# Side-chain chemistry at the interface of a nanobody and a Dabb family protein

The target is a Dabb family protein from Actinomycetaceae, or possibly one domain of it: MLRHVVMWKISADKLGSNAVREDVAERLSAELRALVGVVPGIIDLQAGPNCMNDEENWDFGLVVDFEDEEALRNYAVHPAHLEVVKQIRAVVSARVAVDFKF

The starting binder is a nanobody (VHH): QVQLQESGGGLVQAGGSLRLSCTVSGRSLILTYLGWFRQAAGKGREFVAAMSWLTGDTYHTDSVKGRFTISKDSAKNTMYLQMNSLKPEDTAVYYCAHKERLLLDFGEGGFDNWGQGTQVTVSS

The predicted pose of the binder on its target:
Amino acid sequence: MLRHVVMWKISADKLGSNAVREDVAERLSAELRALVGVVPGIIDLQAGPNCMNDEENWDFGLVVDFEDEEALRNYAVHPAHLEVVKQIRAVVSARVAVDFKF
Amino acid sequence: QVQLQESGGGLVQAGGSLRLSCTVSGRSLILTYLGWFRQAAGKGREFVAAMSWLTGDTYHTDSVKGRFTISKDSAKNTMYLQMNSLKPEDTAVYYCAHKERLLLDFGEGGFDNWGQGTQVTVSS
């Protein structure tokens, strides 16, 4: 199986005057969770905002499991996933990721 | 609660132009879509156009593509529908609608909040 792990840092500069960082993190995490049942090939998916009071923690993250690399590639290009990623890119300053087999 | 108020409707001759406005209050528009629907007499509400507020991406139904342009003024929390080359079949009540889910399904059921509508009448 393949595990895809991602973390994001939200940019205050990209949020505008009416947006709250913690609210945006929760809403994007909910949209990532909503991909389950819409995007084929997701075995398990967990996403959520940072919940610990640590200044070095990033703002929200994703862990998602696939059968294999092909399933991850199909997920990556799926229209529902692409729309969520487009919105994420418009508000984040940084992204890190790792993919590993288990 | 999101509140939507349309304006700019009226009577116009075929071939003419009209600009509708939708002002939104109550919540941040980040991570939302705003859209325009229309309902001709005796018919159901149909999708006209939508935009992602954050990215600026736009979507149009085929019958208005090239004639209608959706745009925004972020400082005023206002979306616009510029309608050019108007035809009598564009006659309808036009509704502004608001959608918080990011799925690209612009069916009527996918929108959470609606304005009261503004009448557009195109005479021949």
């Amino acid at each position: 199986m393949l595990r895809h792990v991602v973390m994001w840092k939200i940019s205050a500069d990209k949020l505008g005057s009416n947006a709250v960082r913690e609210d945006v993190a929760e809403r994007l995490s909910a949209e990532l969770r909503a991909l389950v049942g819409v995007v084929p090939g997701i075995i398990d998916l967990q996403a959520g905002p940072n919940c610990m009071n640590d200044e070095e923690n990033w703002d929200f993250g994703l862990v998602v499991d696939f059968e294999d690399e092909e399933a991850l590639r199909n997920y990556a290009v799926h229209p529902a996933h692409l729309e969520v990623v487009k919105q994420i890119r418009a508000v984040v300053s940084a992204r890190v990721a790792v993919d590993f087999k288990f | 609660q999101v509140q939507l108020q349309e304006s700019g409707g009226g009577l116009v001759q075929a071939g003419g132009s009209l600009r509708l406005s939708c002002t939104v209050s109550g919540r941040s528009l980040i991570l939302t879509y705003l859209g325009w629907f229309r309902q001709a007499a005796g018919k159901g509400r149909e999708f006209v156009a939508a935009m992602s507020w954050l990215t600026g991406d736009t979507y149009h139904t085929d019958s208005v593509k090239g004639r209608f342009t959706i745009s925004k003024d972020s400082a005023k929390n206002t979306m616009y529908l510029q309608m050019n080359s108007l035809k009598p079949e564009d006659t309808a009540v036009y509704y502004c609608a608001h959608k918080e889910r990011l799925l690209l399904d612009f069916g009527e059921g996918g929108f959470d909040n609606w304005g009261q509508g503004t009448q557009v009448t195109v005479s021949s």

The site is largely helical. On one side lie the target's Leu15, Val24, Arg27, Leu28 and Glu31, with Asn18 and Ala19 in an adjoining loop. On the other lie its Ala80, Glu83, Lys86, Gln87, Ala90 and Val91. Residues are numbered sequentially along each chain, not by an antibody scheme, and every edit is to the binder. All structures and outcomes here are computed predictions, which real binding may not follow.

## Contacts around the three binding loops

The first candidate is Ile30→His in CDR1, where isoleucine rests against the target's Leu15 and Ala19 and hydrogen-bonds through its backbone to the target's Arg27. Predicted binding with this edit worsens. The variant cannot be placed reliably, perhaps because a polar ring suits these nonpolar neighbours poorly.

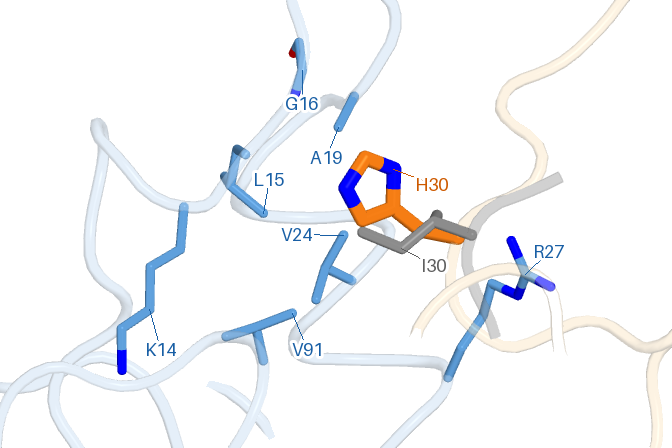
Ile30→His near the target's Leu15, Ala19 and Arg27, with the old side chain gray, the new one orange and target residues blue. The close-ups each come from a single predicted structure, whose polar contacts are dashed; the text goes by what most predictions agree on, which may be fewer bonds.

Leu104→Pro alters a CDR3 residue lying against the target's Glu83. Were the binder to take on this edit, no change in binding would be expected. Proline only grazes the target's Ala80 and Glu83, while binder Leu31 gains contact with target Val24, so the changes may offset each other. The edit is not kept.

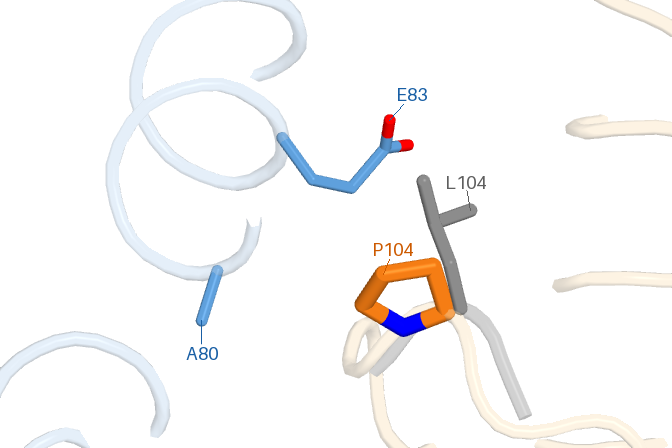
Leu104→Pro beside the target's Ala80 and Glu83.

Ser28→Thr + Ser52→Thr + Leu103→Trp spans all three loops. The original residues respectively touch the target's Asn18, hydrogen-bond to its Gln87, and brush its Val38 and Ala80. In this variant, predicted recognition of the target is poorer than in the running best. No dependable complex emerges. Each edit adds bulk, but none can be singled out.

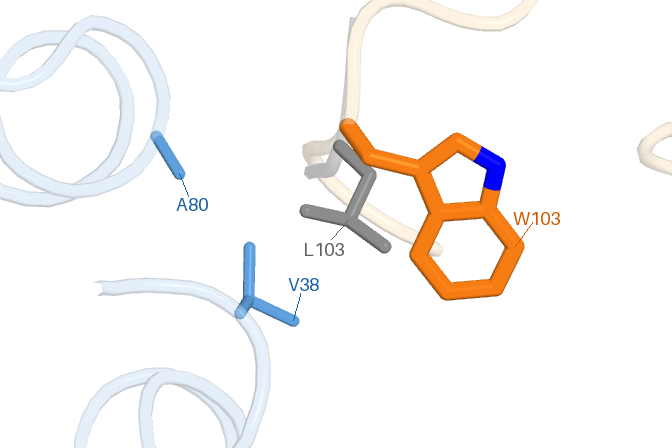
Leu103→Trp near the target's Val38 and Ala80, with the variant laid onto the earlier design's pose.

Ile30→Phe + Leu31→Phe + Thr55→Asn again changes Ile30, along with a CDR1 leucine against the target's Arg27 and Leu28 and a CDR2 threonine against its Lys86. Modelled binding worsens sharply, and the binder's placement becomes uncertain. Two adjacent aromatic rings may crowd the site, though the asparagine could also contribute.

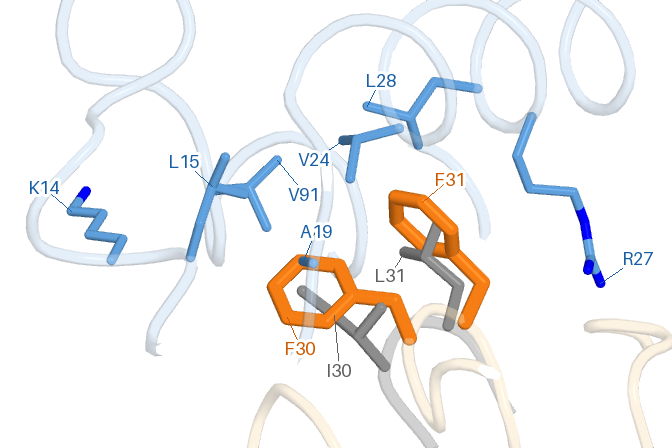
Ile30→Phe and Leu31→Phe among the target's Leu15, Val24, Arg27 and Leu28.

Gly109→Glu concerns a CDR3 position with no lasting target contact. Adopting it would leave predicted binding about the same. Glutamate also stays clear of the target, which probably explains the indifference, and the starting design remains the running best.

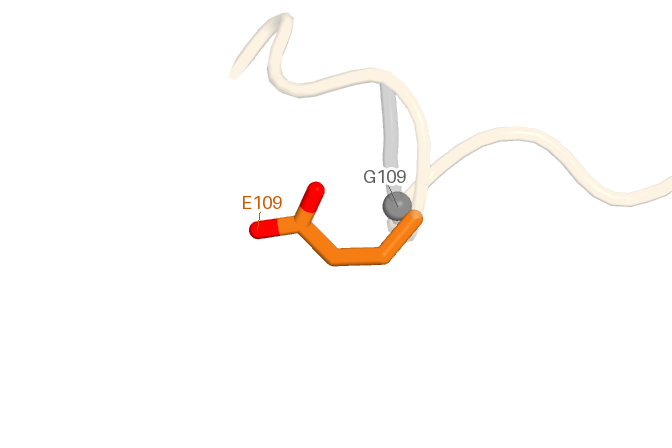
Gly109→Glu, with no target residue close enough to be drawn.

## CDR1 and its surroundings

Ser28→Glu + Tyr59→Trp + Leu103→Met replaces the serine beside the target's Asn18, a CDR2 tyrosine that skims its Glu83, and the leucine near its Val38 and Ala80. In this variant, computed recognition is improved over the running best, and all three edits are carried forward. Glu28 reaches both Asn18 and Ala19 of the target, Met103 settles against its Val38, and Trp59 makes no persistent contact. Longer side chains may cover the rim better, but this candidate cannot apportion the credit.

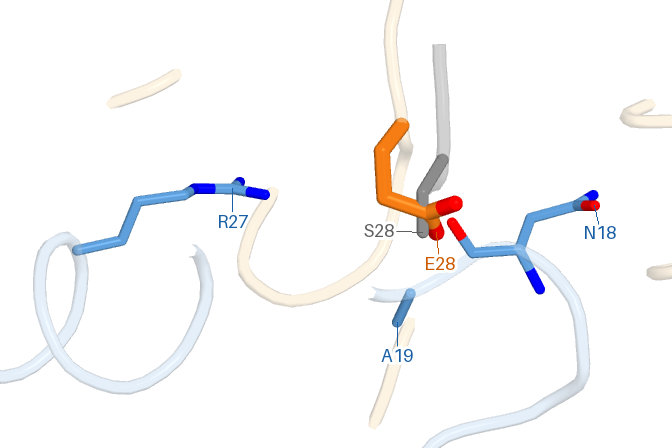
Ser28→Glu beside the target's Asn18, Ala19 and Arg27.

Ile30→Leu shifts the branch point of the side chain facing the target's Leu15 and Ala19. Predicted binding improves, and this candidate becomes the running best. Leucine lightly touches a wider patch of the target, comprising Leu15, Ala19, Val24, Gln87 and Val91. Its own backbone bond to the target's Arg27 is absent, but binder Glu100 gains one. The different shape may let the loops settle better while keeping the position aliphatic.

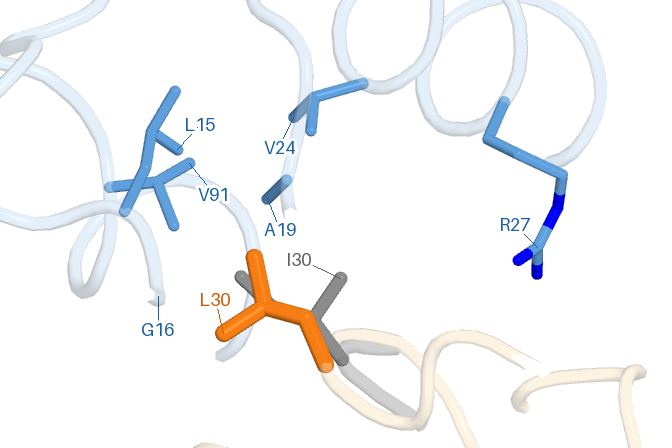
Ile30→Leu among the target's Leu15, Ala19, Val24, Arg27 and Val91.

Leu31→Glu puts a charge where leucine now nestles against the target's Val24, Arg27 and Leu28, with a backbone hydrogen bond to that arginine. Were the binder to take it on, the predicted result would be a large loss of binding. No trustworthy arrangement is found. Burying a carboxylate among nonpolar groups probably costs more than the nearby arginine can repay.

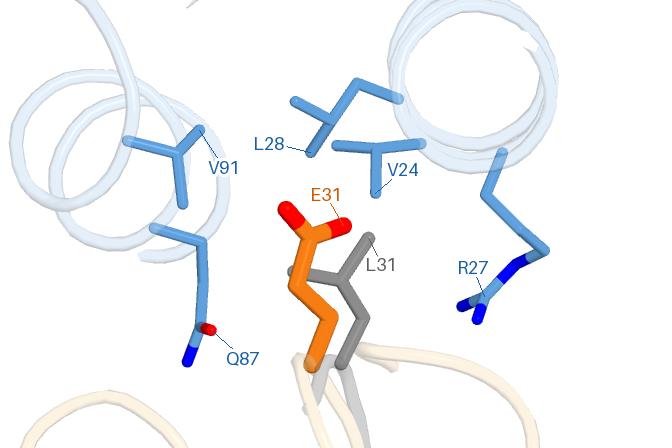
Leu31→Glu near the target's Val24, Arg27 and Leu28, with the variant laid onto the earlier design's pose.

## Around the helix bearing Glu83 and Gln87

Leu54→Asn changes the CDR2 residue that covers the target's Gln87, Ala90 and Val91. In this variant, modelled recognition is far poorer than in the running best. Asparagine hydrogen-bonds to Gln87 but gives up the packing. Binder Leu30 gains contact with the target's Val91 and a backbone bond to its Arg27, while binder Glu100 loses its backbone bond there. A hydrogen bond appears to be a poor substitute for nonpolar cover.

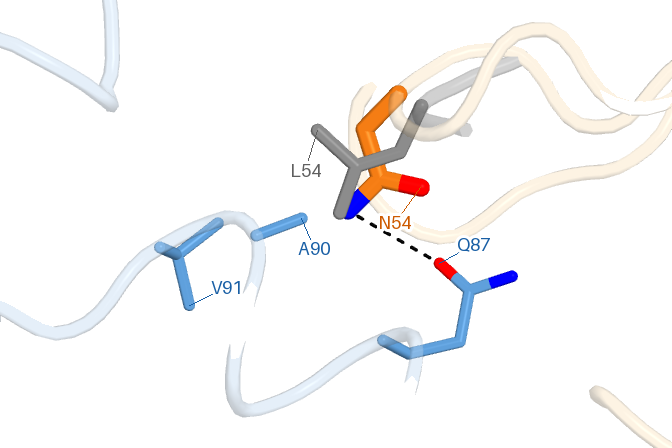
Leu54→Asn beside the target's Gln87, Ala90 and Val91.

Tyr33→Arg replaces a CDR1 tyrosine that both leans on and hydrogen-bonds to the target's Glu83. Predicted binding worsens greatly. Arginine forms a salt bridge with Glu83, yet binder Leu31 and Glu100 both lose their backbone bonds to the target's Arg27. The ring may support the surrounding loops in a way that a flexible, charged chain cannot.

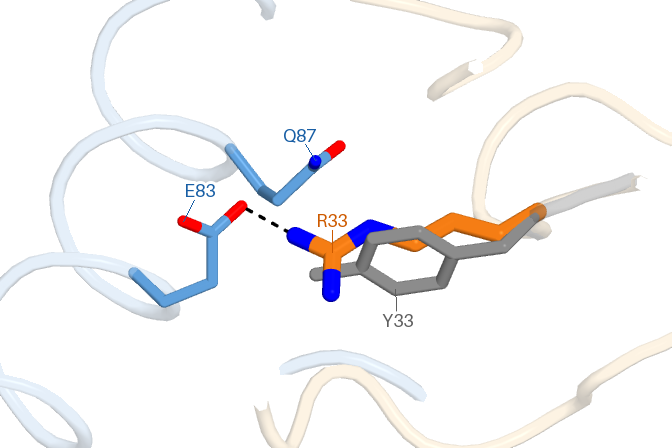
Tyr33→Arg facing the target's Glu83 and Gln87.

Leu54→Gln returns to the leucine over the target's Gln87, Ala90 and Val91. With this edit, a large loss of binding would be expected. Glutamine retains contact with Ala90 and Val91 and hydrogen-bonds to the Ala90 backbone. However, binder Leu31 parts from target Val24, and the backbone bond to target Arg27 again passes from binder Glu100 to Leu30. Both amides fare badly, suggesting that this patch prefers a hydrocarbon side chain.

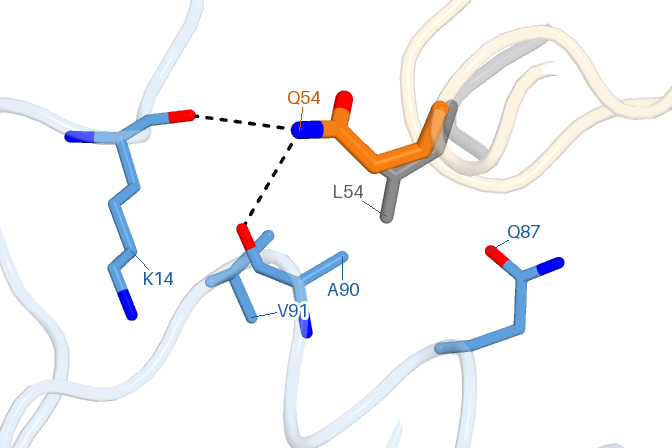
Leu54→Gln near the target's Gln87, Ala90 and Val91.

Leu31→Gln + Ser52→Thr + Glu100→Asp alters the leucine against the target's Val24, Arg27 and Leu28, the serine bonded to its Gln87, and a CDR3 glutamate holding its Arg27 by salt bridge and backbone bond. Predicted recognition in this variant falls far below the running best, with no convincing docking. Added polarity, added branching and a shortened acid are all plausible causes that cannot be separated.

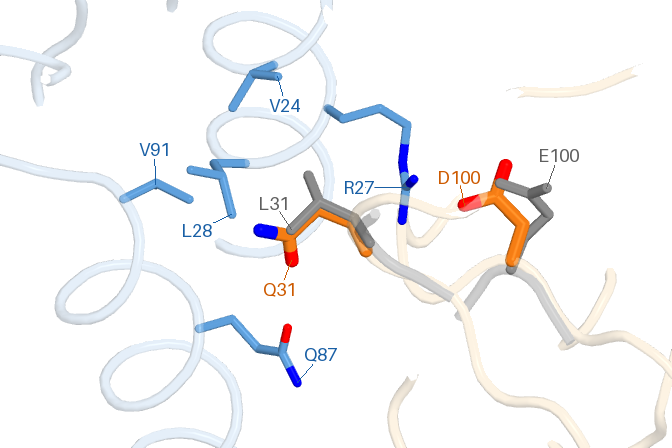
Leu31→Gln and Glu100→Asp near the target's Val24, Arg27 and Leu28, with the variant laid onto the earlier design's pose.

Ser52→Asn changes only the CDR2 serine that hydrogen-bonds to the target's Gln87. Computed binding worsens severely, and the complex is no longer well defined. Asparagine can also form hydrogen bonds, so size or geometry is the likelier problem. Both candidates containing Thr52 fit that reading without proving it.

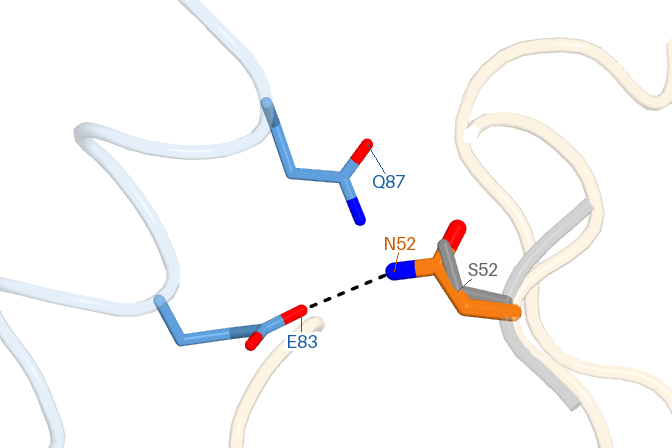
Ser52→Asn beside the target's Glu83 and Gln87.

Tyr33→Leu removes the ring and hydroxyl that engage the target's Glu83. Were the binder to adopt it, the modelled result would be a heavy loss of binding. Leucine has no stable target contact, although binder Met103 gains contact with target Val38. Taken with the arginine variant, this suggests that neither charge nor hydrophobicity alone replaces tyrosine's combination of shape and hydrogen bonding.

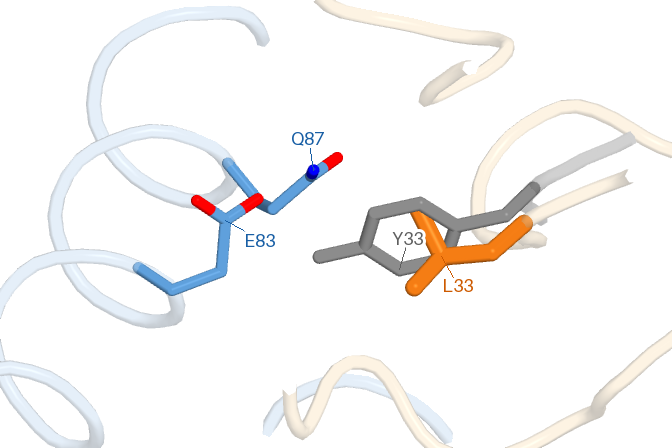
Tyr33→Leu near the target's Glu83 and Gln87.

Thr55→Ile affects the CDR2 residue now lying along the target's Lys86 and Gln87. In this variant, predicted recognition roughly equals that of the running best. Isoleucine keeps both contacts, while binder Leu54 loses its contact with Gln87. The threonine hydroxyl seems dispensable, but the edit offers no advantage and is not kept.

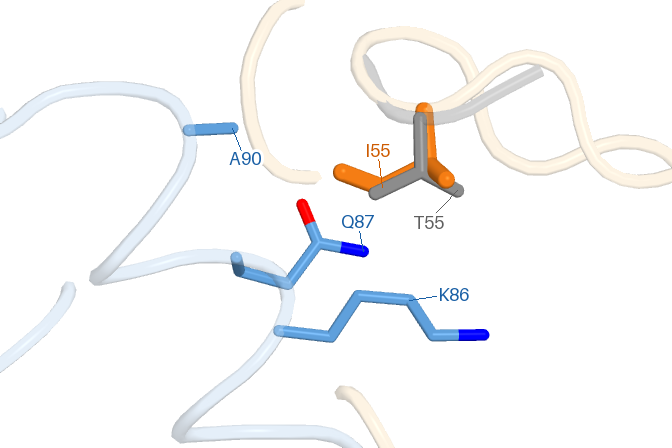
Thr55→Ile alongside the target's Lys86, Gln87 and Ala90.

## CDR3 and the CDR1 rim

Leu104→Lys introduces a positive charge at the CDR3 position resting on the target's Glu83. Predicted binding worsens markedly. The binder finds no secure placement, so there is no evidence of a salt bridge. Compact nonpolar contact may matter more here than opposite charge.

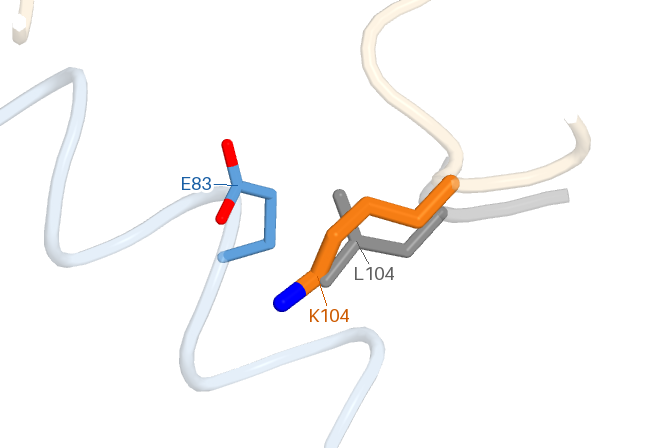
Leu104→Lys next to the target's Glu83.

Glu28→Ser restores the starting residue where glutamate now touches the target's Ala19. The expected result of this reversal would be a large loss of binding, and the modelled position of the binder is unreliable. Glutamate therefore appears important in the present background, perhaps through its reach or charge, although its modest contact does not explain so large an effect.

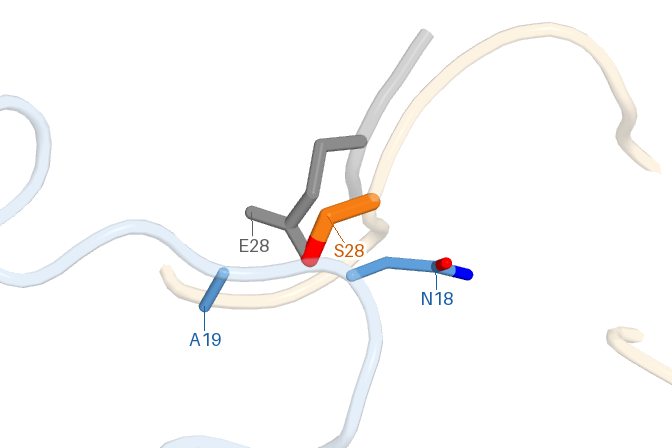
Glu28→Ser beside the target's Asn18 and Ala19.

Leu102→Asn replaces a CDR3 leucine that lies against the target's Glu31 and Gln87 and bonds to Glu31 through its backbone. In this variant, computed recognition is much poorer than in the running best, and no credible complex results. Although both partners are polar, leucine probably fills the space between their carbon stems better than a short amide can.

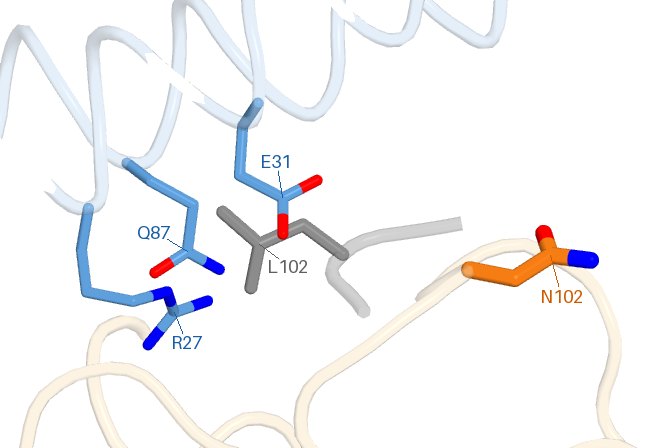
Leu102→Asn near the target's Arg27, Glu31 and Gln87, with the variant laid onto the earlier design's pose.

Leu104→Pro is tried again, with leucine still against the target's Glu83 but Met103 now its neighbour in the binder. Predicted binding improves, and the edit is kept. Proline maintains contact with Glu83. Binder Asp57 gains packing with target Lys86, binder Arg101 hydrogen-bonds to the backbone of target Ala34, and Met103 gains contact with target Val38. Proline may stiffen CDR3 in a useful shape. Since the same edit is neutral in the starting design, its benefit seems to depend on the intervening changes.

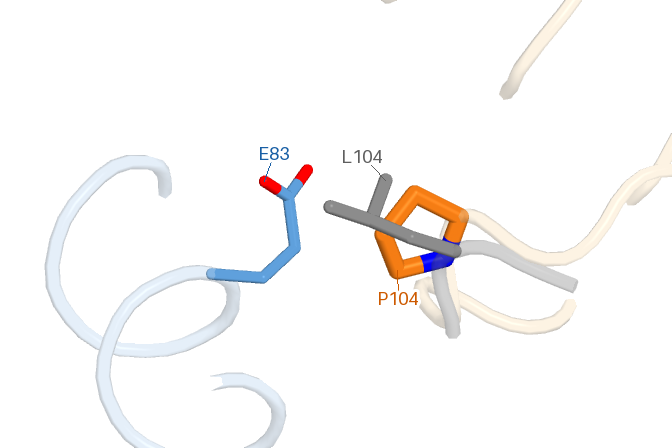
Leu104→Pro against the target's Glu83.

## What the target asks of a binder

The best design overall carries Ser28→Glu + Ile30→Leu + Tyr59→Trp + Leu103→Met + Leu104→Pro. Its predicted binding is far better than that of the start, although the modelled interface is only moderately confident.

Its sequence is: QVQLQESGGGLVQAGGSLRLSCTVSGRELLLTYLGWFRQAAGKGREFVAAMSWLTGDTWHTDSVKGRFTISKDSAKNTMYLQMNSLKPEDTAVYYCAHKERLMPDFGEGGFDNWGQGTQVTVSS

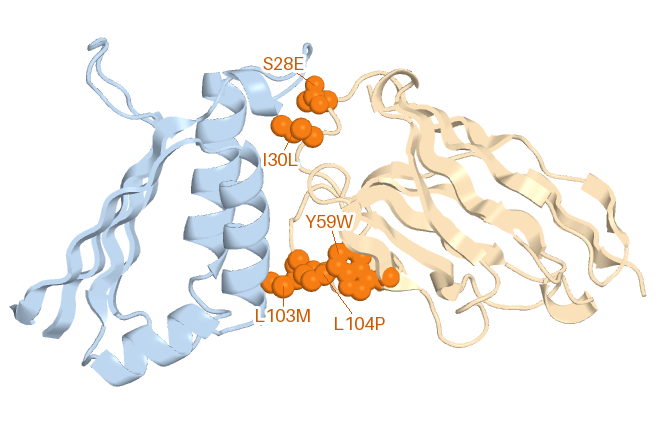
The whole final complex, with the target pale blue, the binder pale orange and side chains that differ from the start as orange spheres.

The predictions favor an aliphatic core of binder leucines: Leu30 by the target's Leu15, Leu31 against its Val24, Arg27 and Leu28, Leu54 over its Gln87, Ala90 and Val91, and Leu102 between its Glu31 and Gln87. Around this core they favor binder Tyr33 bonded to target Glu83, a small Ser52 bonded to target Gln87, and Glu28 beside the target's Asn18 and Ala19. In CDR3 they favor Pro104 once the other edits are present.

Binder Asp57 and Glu100 form salt bridges with the target's Lys86 and Arg27, and binder Met103 covers its Val38 and Ala80, but none of these is tested alone, nor is Trp59. Binder positions 55 and 109 tolerate the single replacement each receives in isolation.

The predictions disfavor polar replacements in the aliphatic core, enlargement of Ser52, and exchanging Tyr33 or Leu104 for a positive charge merely because the target's Glu83 is near. On this surface, a new hydrogen bond or salt bridge is not expected to make up for lost packing.